# A minibinder against a Bacillaceae nuclease domain

The surface this binder covers is a patch of strands carrying aromatic side chains, bordered by a helix and a lysine-rich loop. It belongs to a Phage-Barnase-EndoU-ColicinE5/D-RelE like nuclease 3 domain-containing protein from Bacillaceae.

Target sequence: MNFEQIGVINDTVINQLNLTISPTPIFIGKSNIDHMIKEHPEDFNKYGCYLEEIISSPDYVSLHPNNGSIQYIKVFFDEDNEKHVLVAVRATKKGVFFARSLFVMSDLKVKSYTNKGMLKKCVVPKQKTTTE

Starting binder, 69 residues: RRSRLRRRLAGAPDEELLDAAARAIRQAVESGSSEDSPDISELADIFGSQDEDESDAAFLARVRRWRDQ

Co-folded model of the target and the binder:
């Protein structure tokens, strides 16, 4: 099978972005990976292995104002350089969500998102004591 | 050979085709039938490649062509 589930839009993200959906799977298919490679080959070569991590534990989420993409953003430190890596997740017409883009945000884009208040910090859920 | 999925969708009117296809994609992960569903993978690629510029009619036409091939 050339597609798989790589994550879930969970309640933390839904609440942070005031989405009107229930928790739902995020998928990725061959055409999505091909698109990521074609659009940003160097970014995908370096950060593509972190797709699941970026979705499961982002530092920020953002809702794209025009197309409704849910943008998962994780900060990586590459030596002295801070990199904001963005994975864009978007619904098709019938509410099937796919990861569609991966790229490193430019410094201008990070500044723009910050100034517009678009970067919603993802709070790590408080850990409950599990049974021993 | 033509899968049970395409046969199930062959009779669907256009209004129901996209909904039924979307349900099939979501259900395929739950069932764990990943090894031999090239039809599901193809259908998921059609859905996942939908751009915001693609019209509803164009998207429906792509799903119909896949179903009827």
């Amino acid at each position: 099978m050339n597609f798989e589930q790589i994550g879930v839009i969970n309640d933390t993200v839904i609440n942070q972005l005031n989405l009107t959906i229930s928790p739902t799977p995020i998928f990725i298919g061959k055409s999505n990976i091909d698109h990521m490679i074609k659009e940003h080959p160097e970014d995908f070569n370096k950060y593509g292995c972190y797709l699941e991590e970026i979705i499961s534990s982002p530092d920020y989420v953002s809702l794209h104002p025009n197309n409704g993409s849910i943008q998962y953003i994780k900060v990586f430190f590459d030596e002295d350089n801070e990199k904001h890596v963005l994975v864009a997740v978007r619904a098709t017409k019938k509410g099937v969500f796919f990861a569609r883009s991966l790229f490193v945000m430019s410094d201008l884009k990070v500044k723009s998102y910050t100034n517009k208040g678009m970067l919603k910090k993802c709070v790590v859920p408080k850990q409950k004591t599990t049974t021993e | 050979r033509r899968s049970r999925l395409r046969r199930r969708l062959a009779g669907a009117p256009d209004e129901e085709l996209l909904d039924a296809a979307a349900r099939a994609i979501r259900q395929a992960v739950e069932s764990g039938s990943s090894e031999d569903s090239p039809d599901i993978s193809e259908l998921a690629d059609i859905f996942g490649s939908q751009d915001e510029d693609e019209s509803d009619a164009a998207f429906l036409a792509r799903v119909r062509r896949w179903r009827d091939q």

All structures and binding outcomes here are computed, not measured.

Initially, the binder's second and third helices cover target Phe3, Phe27, Val96 and Phe98, while the following loop meets target Arg90, Lys93 and Arg100. Each candidate carries mutations made to the incumbent, the best design so far.

## Asp45→Gln and Gln50→Glu

Relative to the incumbent, this pair is predicted to strongly disfavor complex formation. Binder Asp45, in helix 3, hydrogen-bonds to the backbone of target Lys30 and Ser31, and loop residue Gln50 to that of Lys93. The mutations shift a negative charge from helix to loop, but no reliable pose emerges to show the consequences.

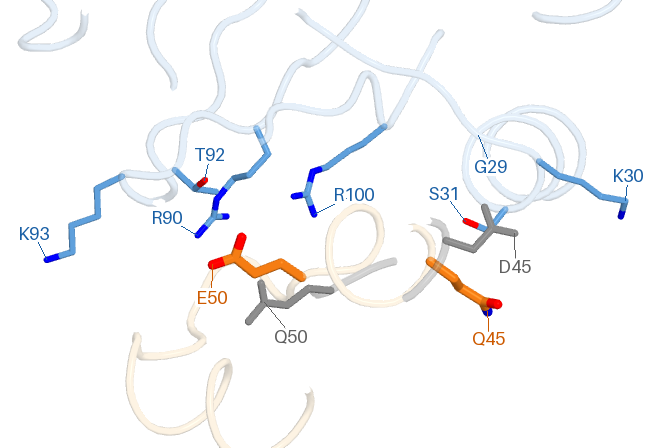
Gln50→Glu and Asp45→Gln near target Lys30, Ser31, Lys93 and Arg100, with old side chains gray, new ones orange and target residues blue. The close-ups each come from a single predicted structure, whose polar contacts are dashed; only those that persist from model to model count as bonds in the text.

## Asp45→Gln and Gly48→Ala

This variant is expected to bind less tightly than the incumbent. Binder Gly48, in helix 3, makes a backbone hydrogen bond to target Asn32. Alanine could keep that bond, but the candidate's placement is uncertain and the loss unexplained.

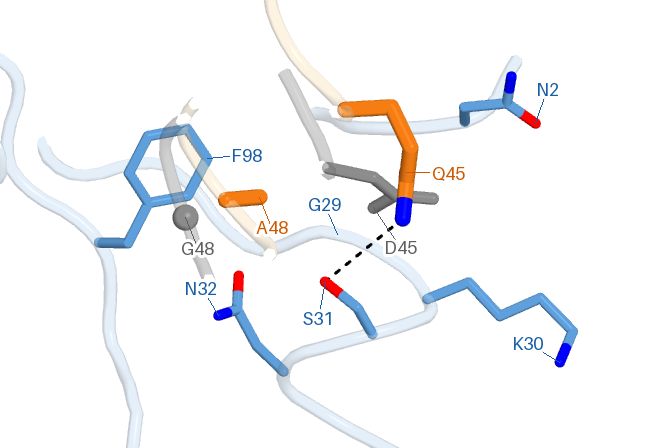
Gly48→Ala and Asp45→Gln near target Lys30, Ser31, Asn32 and Phe98.

## Ala44→Gly and Gln50→Glu

The candidate's predicted affinity sinks far below the incumbent's. Glycine removes the helix 3 methyl group that rests on target Phe3 and Phe98, while glutamate charges the loop. Without a dependable pose, neither can be blamed.

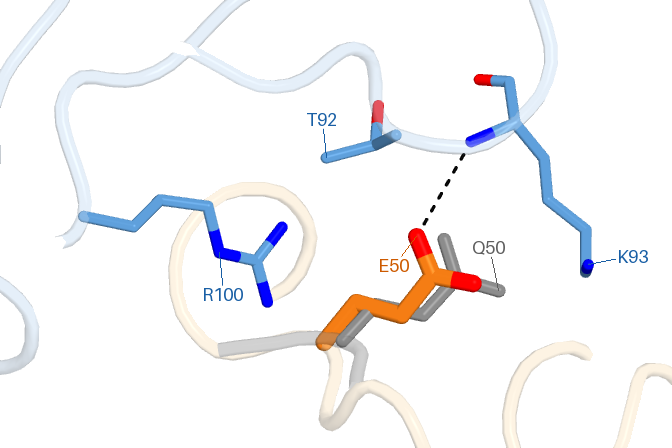
Gln50→Glu near target Thr92, Lys93 and Arg100.

## Arg26→His, Ser33→Asp, Ser37→Pro and Ile40→Arg

This variant is modelled to associate far less readily than the incumbent, and finds no convincing pose. Binder Arg26 hydrogen-bonds to the backbone of target Lys94, and Ile40 lies against Phe3; neither serine makes lasting contact. Histidine's shorter reach and a charge beside an aromatic ring are plausible liabilities.

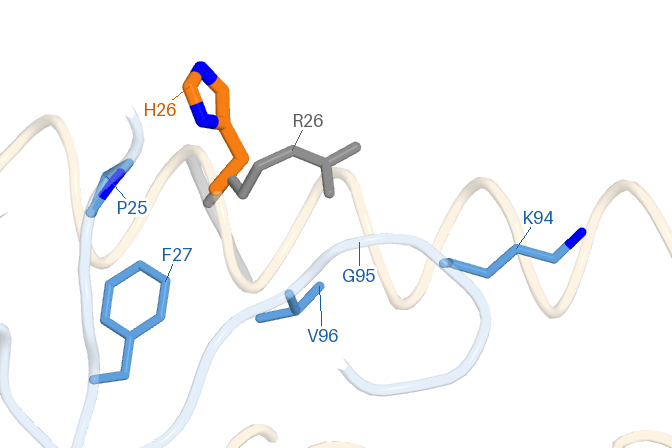
Arg26→His, overlaid on the earlier pose, near target Phe27, Lys94 and Gly95.

## Ala22→Pro, Ser41→Arg, Asp51→Asn and Glu52→Gln

With these in place, the binder is predicted to underperform the incumbent badly. Binder Ala22 touches target Lys94, Ser41 touches Asn2, Asp51 pairs with Arg100, and Glu52 meets Asn67 and Arg90. No pose is trustworthy, but proline may distort helix 2, and the added net positive charge may suit this basic surface poorly.

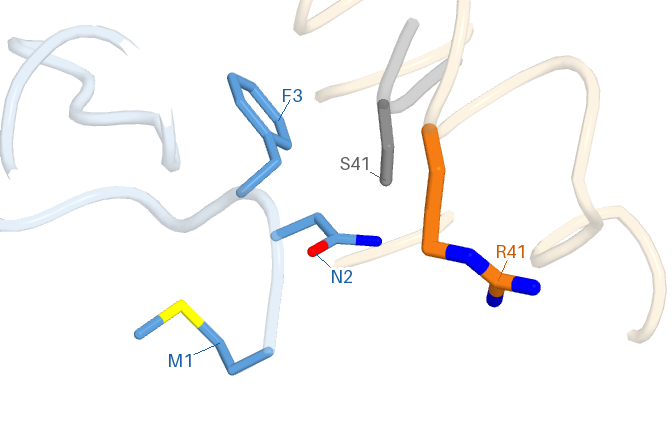
Ser41→Arg near target Met1, Asn2 and Phe3.

## Asp19→Ser, Ser41→Gln, Ala44→Gly and Asp45→Gln

In the prediction, this set favors complex formation relative to the incumbent. Binder Gln41 reaches beyond target Asn2 to lie against Phe3 and hydrogen-bond to its backbone. Gln45 also touches Phe3, and bonds to the backbone of Met1 and Lys30 rather than Lys30 and Ser31. Meanwhile Ser19 gives up the salt bridge to target Lys94, Gly44 only grazes Phe3 and Phe98, and Asp51 loses its pairing with Arg100.

Glutamine's length and amide tip may let it both cover a ring and reach backbone, although no mutation is isolated. All four are carried forward.

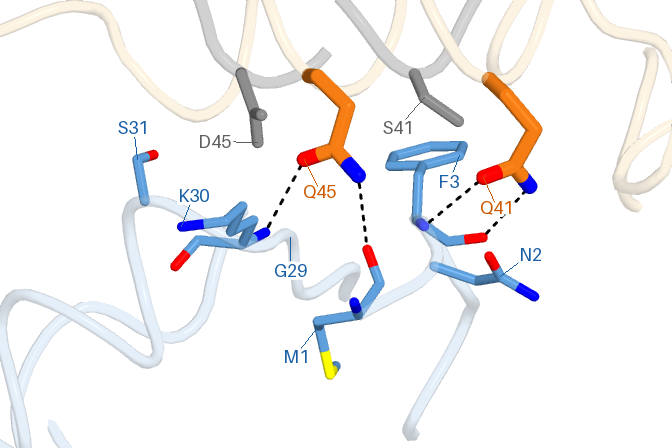
Asp45→Gln and Ser41→Gln near target Met1, Asn2, Phe3 and Lys30.

## Ile25→Tyr, Glu35→Thr, Gly44→Lys and Gln45→Val

This variant is expected to bind far less tightly than the incumbent, and its placement is unresolved. Binder Ile25 sits against target Phe3 and Phe27, and Glu35 bonds to the backbone of Gln5. Tyrosine and lysine may crowd the aromatic patch, while valine cannot make Gln45's side-chain hydrogen bonds.

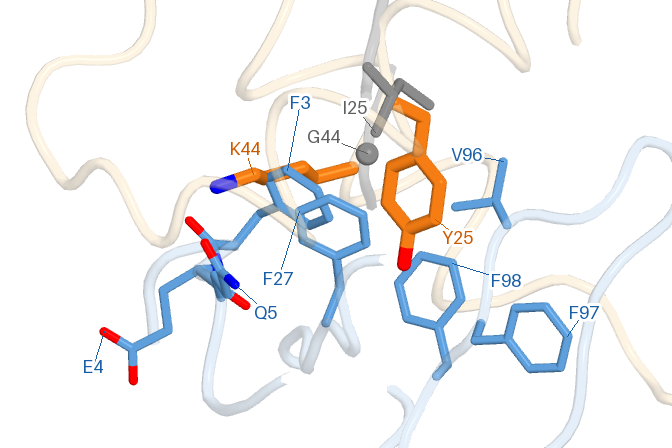
Ile25→Tyr and Gly44→Lys, overlaid on the earlier pose, near target Phe3, Phe27 and Phe98.

## Ser49→Asp and Gln50→Glu

The candidate's computed affinity falls below the incumbent's. Binder Glu50 gains salt bridges to target Arg90, Lys93 and Arg100, but no longer bonds to the Lys93 backbone. Asp49, ending helix 3, loses serine's backbone hydrogen bond to target Ser31, and Gln45 releases Met1. Added ion pairs do not guarantee a better prediction.

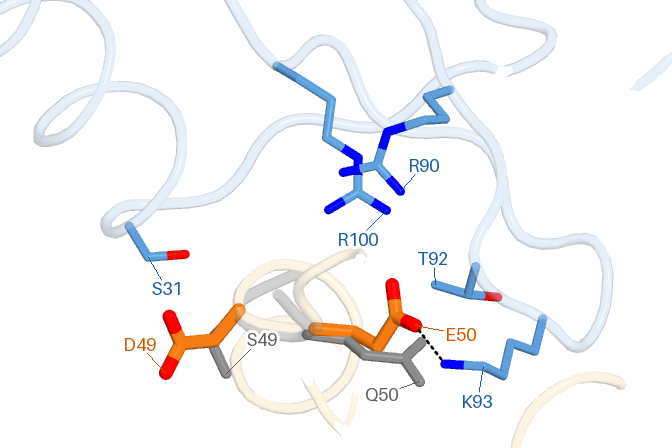
Gln50→Glu and Ser49→Asp near target Ser31, Arg90, Lys93 and Arg100.

## Gln41→Ser and Gln45→Asn

This variant is modelled to associate much less readily than the incumbent. Binder Ser41 scarcely reaches target Asn2 and Phe3. Asn45 bonds to the backbone of Lys30 and Ser31 but leaves Met1 and Phe3. Shortening both side chains uncovers the target's N-terminal segment, which suggests that the glutamines' reach matters.

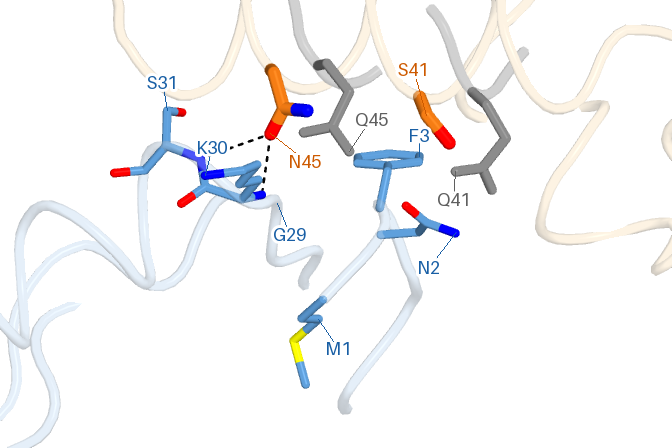
Gln45→Asn and Gln41→Ser near target Met1, Phe3, Lys30 and Ser31.

## Gly48→Ala and Gln50→Glu

With this pair in place, the binder is predicted to outbind the incumbent. Binder Ala48 keeps the backbone bond to target Asn32, loses the one to Ser31, and sets its methyl group against Phe98. Glu50 retains contact with target Thr92 and the Lys93 backbone but loses the bond to Arg100.

Filling space beside Phe98 may help, yet both mutations have also appeared in poorer candidates, so context evidently matters. Both are carried forward.

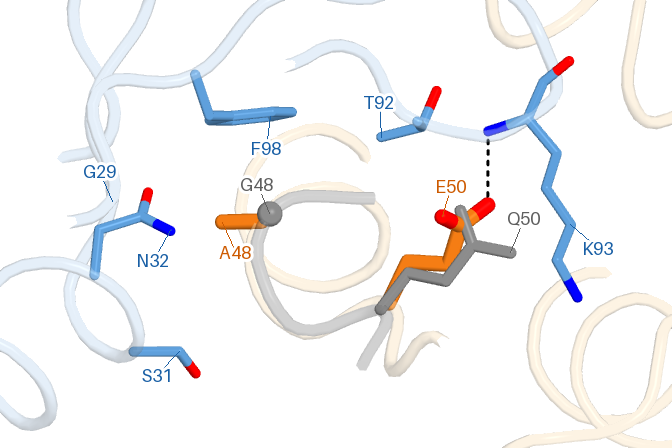
Gly48→Ala and Gln50→Glu near target Asn32, Thr92, Lys93 and Phe98.

## Leu18→Ala, Ile25→Met, Phe47→Leu and Glu54→Phe

Relative to the incumbent, these mutations are predicted to disfavor complex formation. Binder Ala18 still touches target Lys94, and Met25 still meets Phe3 and Phe27. However, Leu47 keeps only Phe98, whereas phenylalanine also spans Thr92 and Val96, and Phe54 loses the loop's backbone bond to Lys93. Reduced coverage of the strands is a plausible cause.

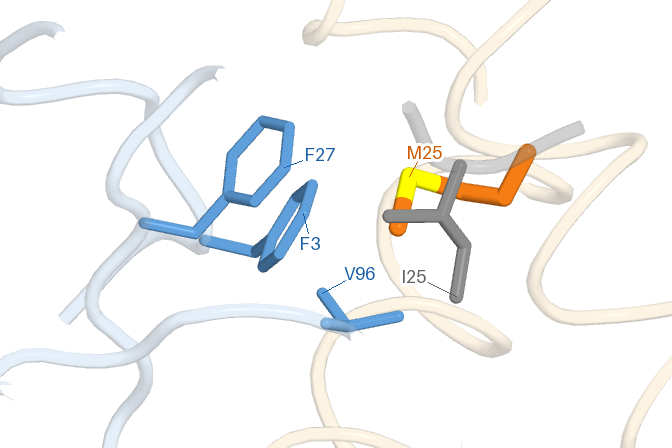
Ile25→Met near target Phe3, Phe27 and Val96.

## Val29→Pro and Asp56→Glu

This variant is expected to bind more tightly than the incumbent. Binder Pro29, in helix 2, keeps valine's contacts with target Gln5 and Phe27 but leaves Pro25. In helix 4, the longer Glu56 lies along target Lys93 and pairs with Lys94, whereas aspartate pairs with Lys93.

Binder Glu50 now forms salt bridges to target Lys93 and Arg100, and Phe59 touches Lys93. Better enclosure of the lysine loop may explain the gain, though the two mutations cannot be separated. Both are carried forward.

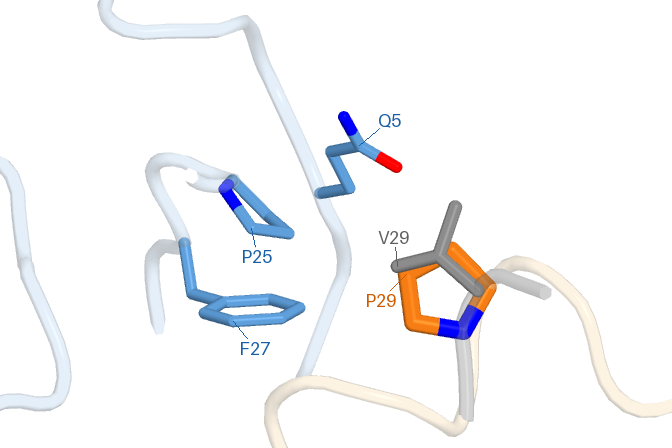
Val29→Pro near target Gln5, Pro25 and Phe27.

## Arg26→Asp and Ser49→Thr

The candidate's predicted affinity drops far below the incumbent's, with no reliable pose. Binder Arg26 hydrogen-bonds to the backbone of target Lys94 and Gly95, whereas Ser49 only brushes Ser31. Aspartate is short and cannot donate such bonds, making it the likelier liability.

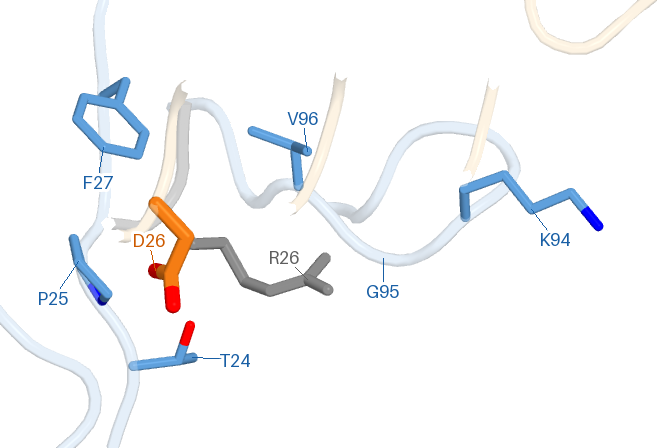
Arg26→Asp, overlaid on the earlier pose, near target Lys94 and Gly95.

## Ala21→Ser and Ser49→Asp

This variant is modelled to associate far less readily than the incumbent, and cannot be placed with confidence. Binder Ala21, in helix 2, has no persistent target contact and Ser49 has little, so the contacts do not explain the loss.

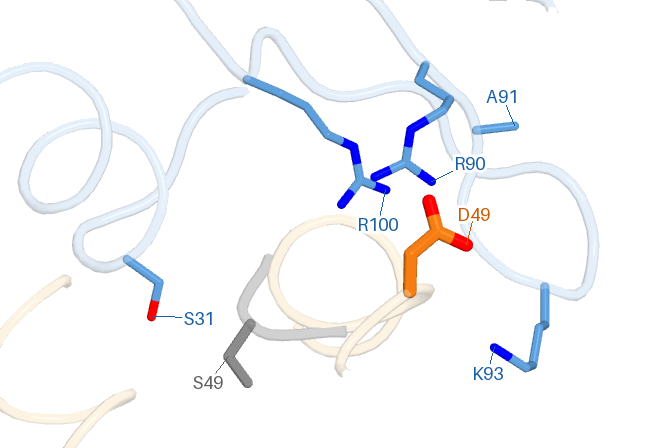
Ser49→Asp, overlaid on the earlier pose, near target Ser31, Arg90 and Arg100.

## Ala22→Ile and Glu50→Leu

With these in place, the binder is predicted to fall well short of the incumbent. Binder Ile22 adds target Val96 to its Lys94 contact, but Leu50 keeps only Thr92, forfeiting the hydrogen bonds and salt bridges to Lys93 and Arg100. Binder Arg26, Phe47 and Glu54 also lose contacts. A hydrocarbon side chain probably suits this charged site poorly.

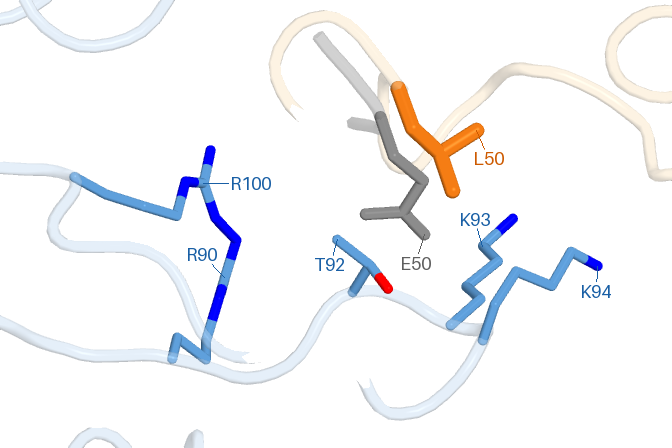
Glu50→Leu near target Thr92, Lys93 and Arg100.

## Ile40→Ala, Gln41→Gly, Gln45→Asn and Glu52→Tyr

In the prediction, this set strongly disfavors complex formation relative to the incumbent. The first three mutations shorten binder side chains that cover target Phe3, and the fourth removes an acid beside Arg90. No credible pose results, but the loss echoes the earlier shortening of both glutamines.

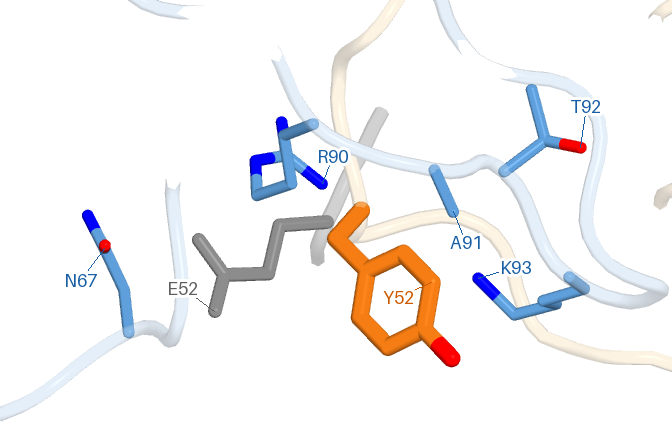
Glu52→Tyr, overlaid on the earlier pose, near target Asn67 and Arg90.

## Arg26→Phe, Gly44→Val, Gln45→Leu and Phe47→Val

This variant is expected to bind much less tightly than the incumbent, and its pose is uncertain. Binder Phe26 and Leu45 lack the polar tips that bond to target backbone. Val44 adds bulk near target Phe3, and Val47 is probably too small to span Thr92, Val96 and Phe98.

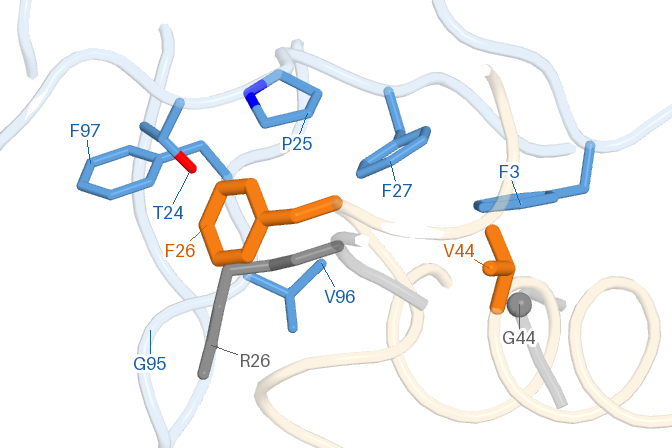
Arg26→Phe and Gly44→Val, overlaid on the earlier pose, near target Phe3, Phe27 and Gly95.

## What this target wants from a binder

The best design carries Asp19→Ser, Val29→Pro, Ser41→Gln, Ala44→Gly, Asp45→Gln, Gly48→Ala, Gln50→Glu and Asp56→Glu. It is predicted to bind far better than the start, with a confidently modelled interface.

Final sequence: RRSRLRRRLAGAPDEELLSAAARAIRQAPESGSSEDSPDIQELGQIFASEDEDESEAAFLARVRRWRDQ

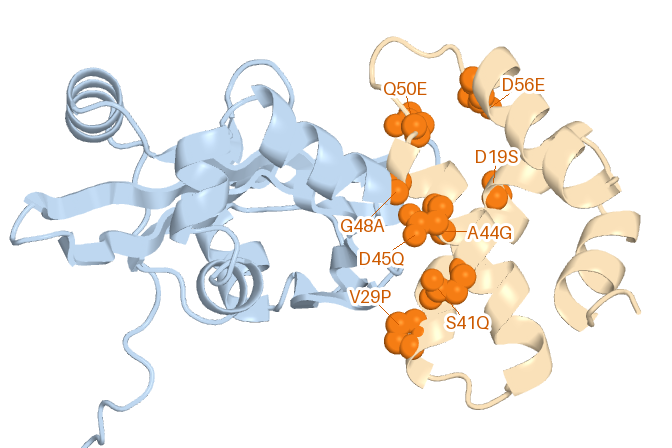
The final complex, with the target pale blue, the binder pale orange and side chains that differ from the start as orange spheres.

The predictions favor nonpolar cover for the target's strands: binder Ile25, Pro29 and Ile40 over target Phe3 and Phe27, a large ring at 47 across Thr92, Val96 and Phe98, and Ala48 beside Phe98. They favor long hydrogen-bond donors facing exposed target backbone, namely binder Arg26, Gln41 and Gln45. Around target Lys93, Lys94 and Arg100, they favor binder glutamates at 50 and 56.

Because every candidate combines mutations, these preferences are inferences. The predictions advise against shortening both glutamines, replacing Arg26 or Phe47, enlarging position 44 beyond alanine, or placing aspartate at 49 or leucine at 50.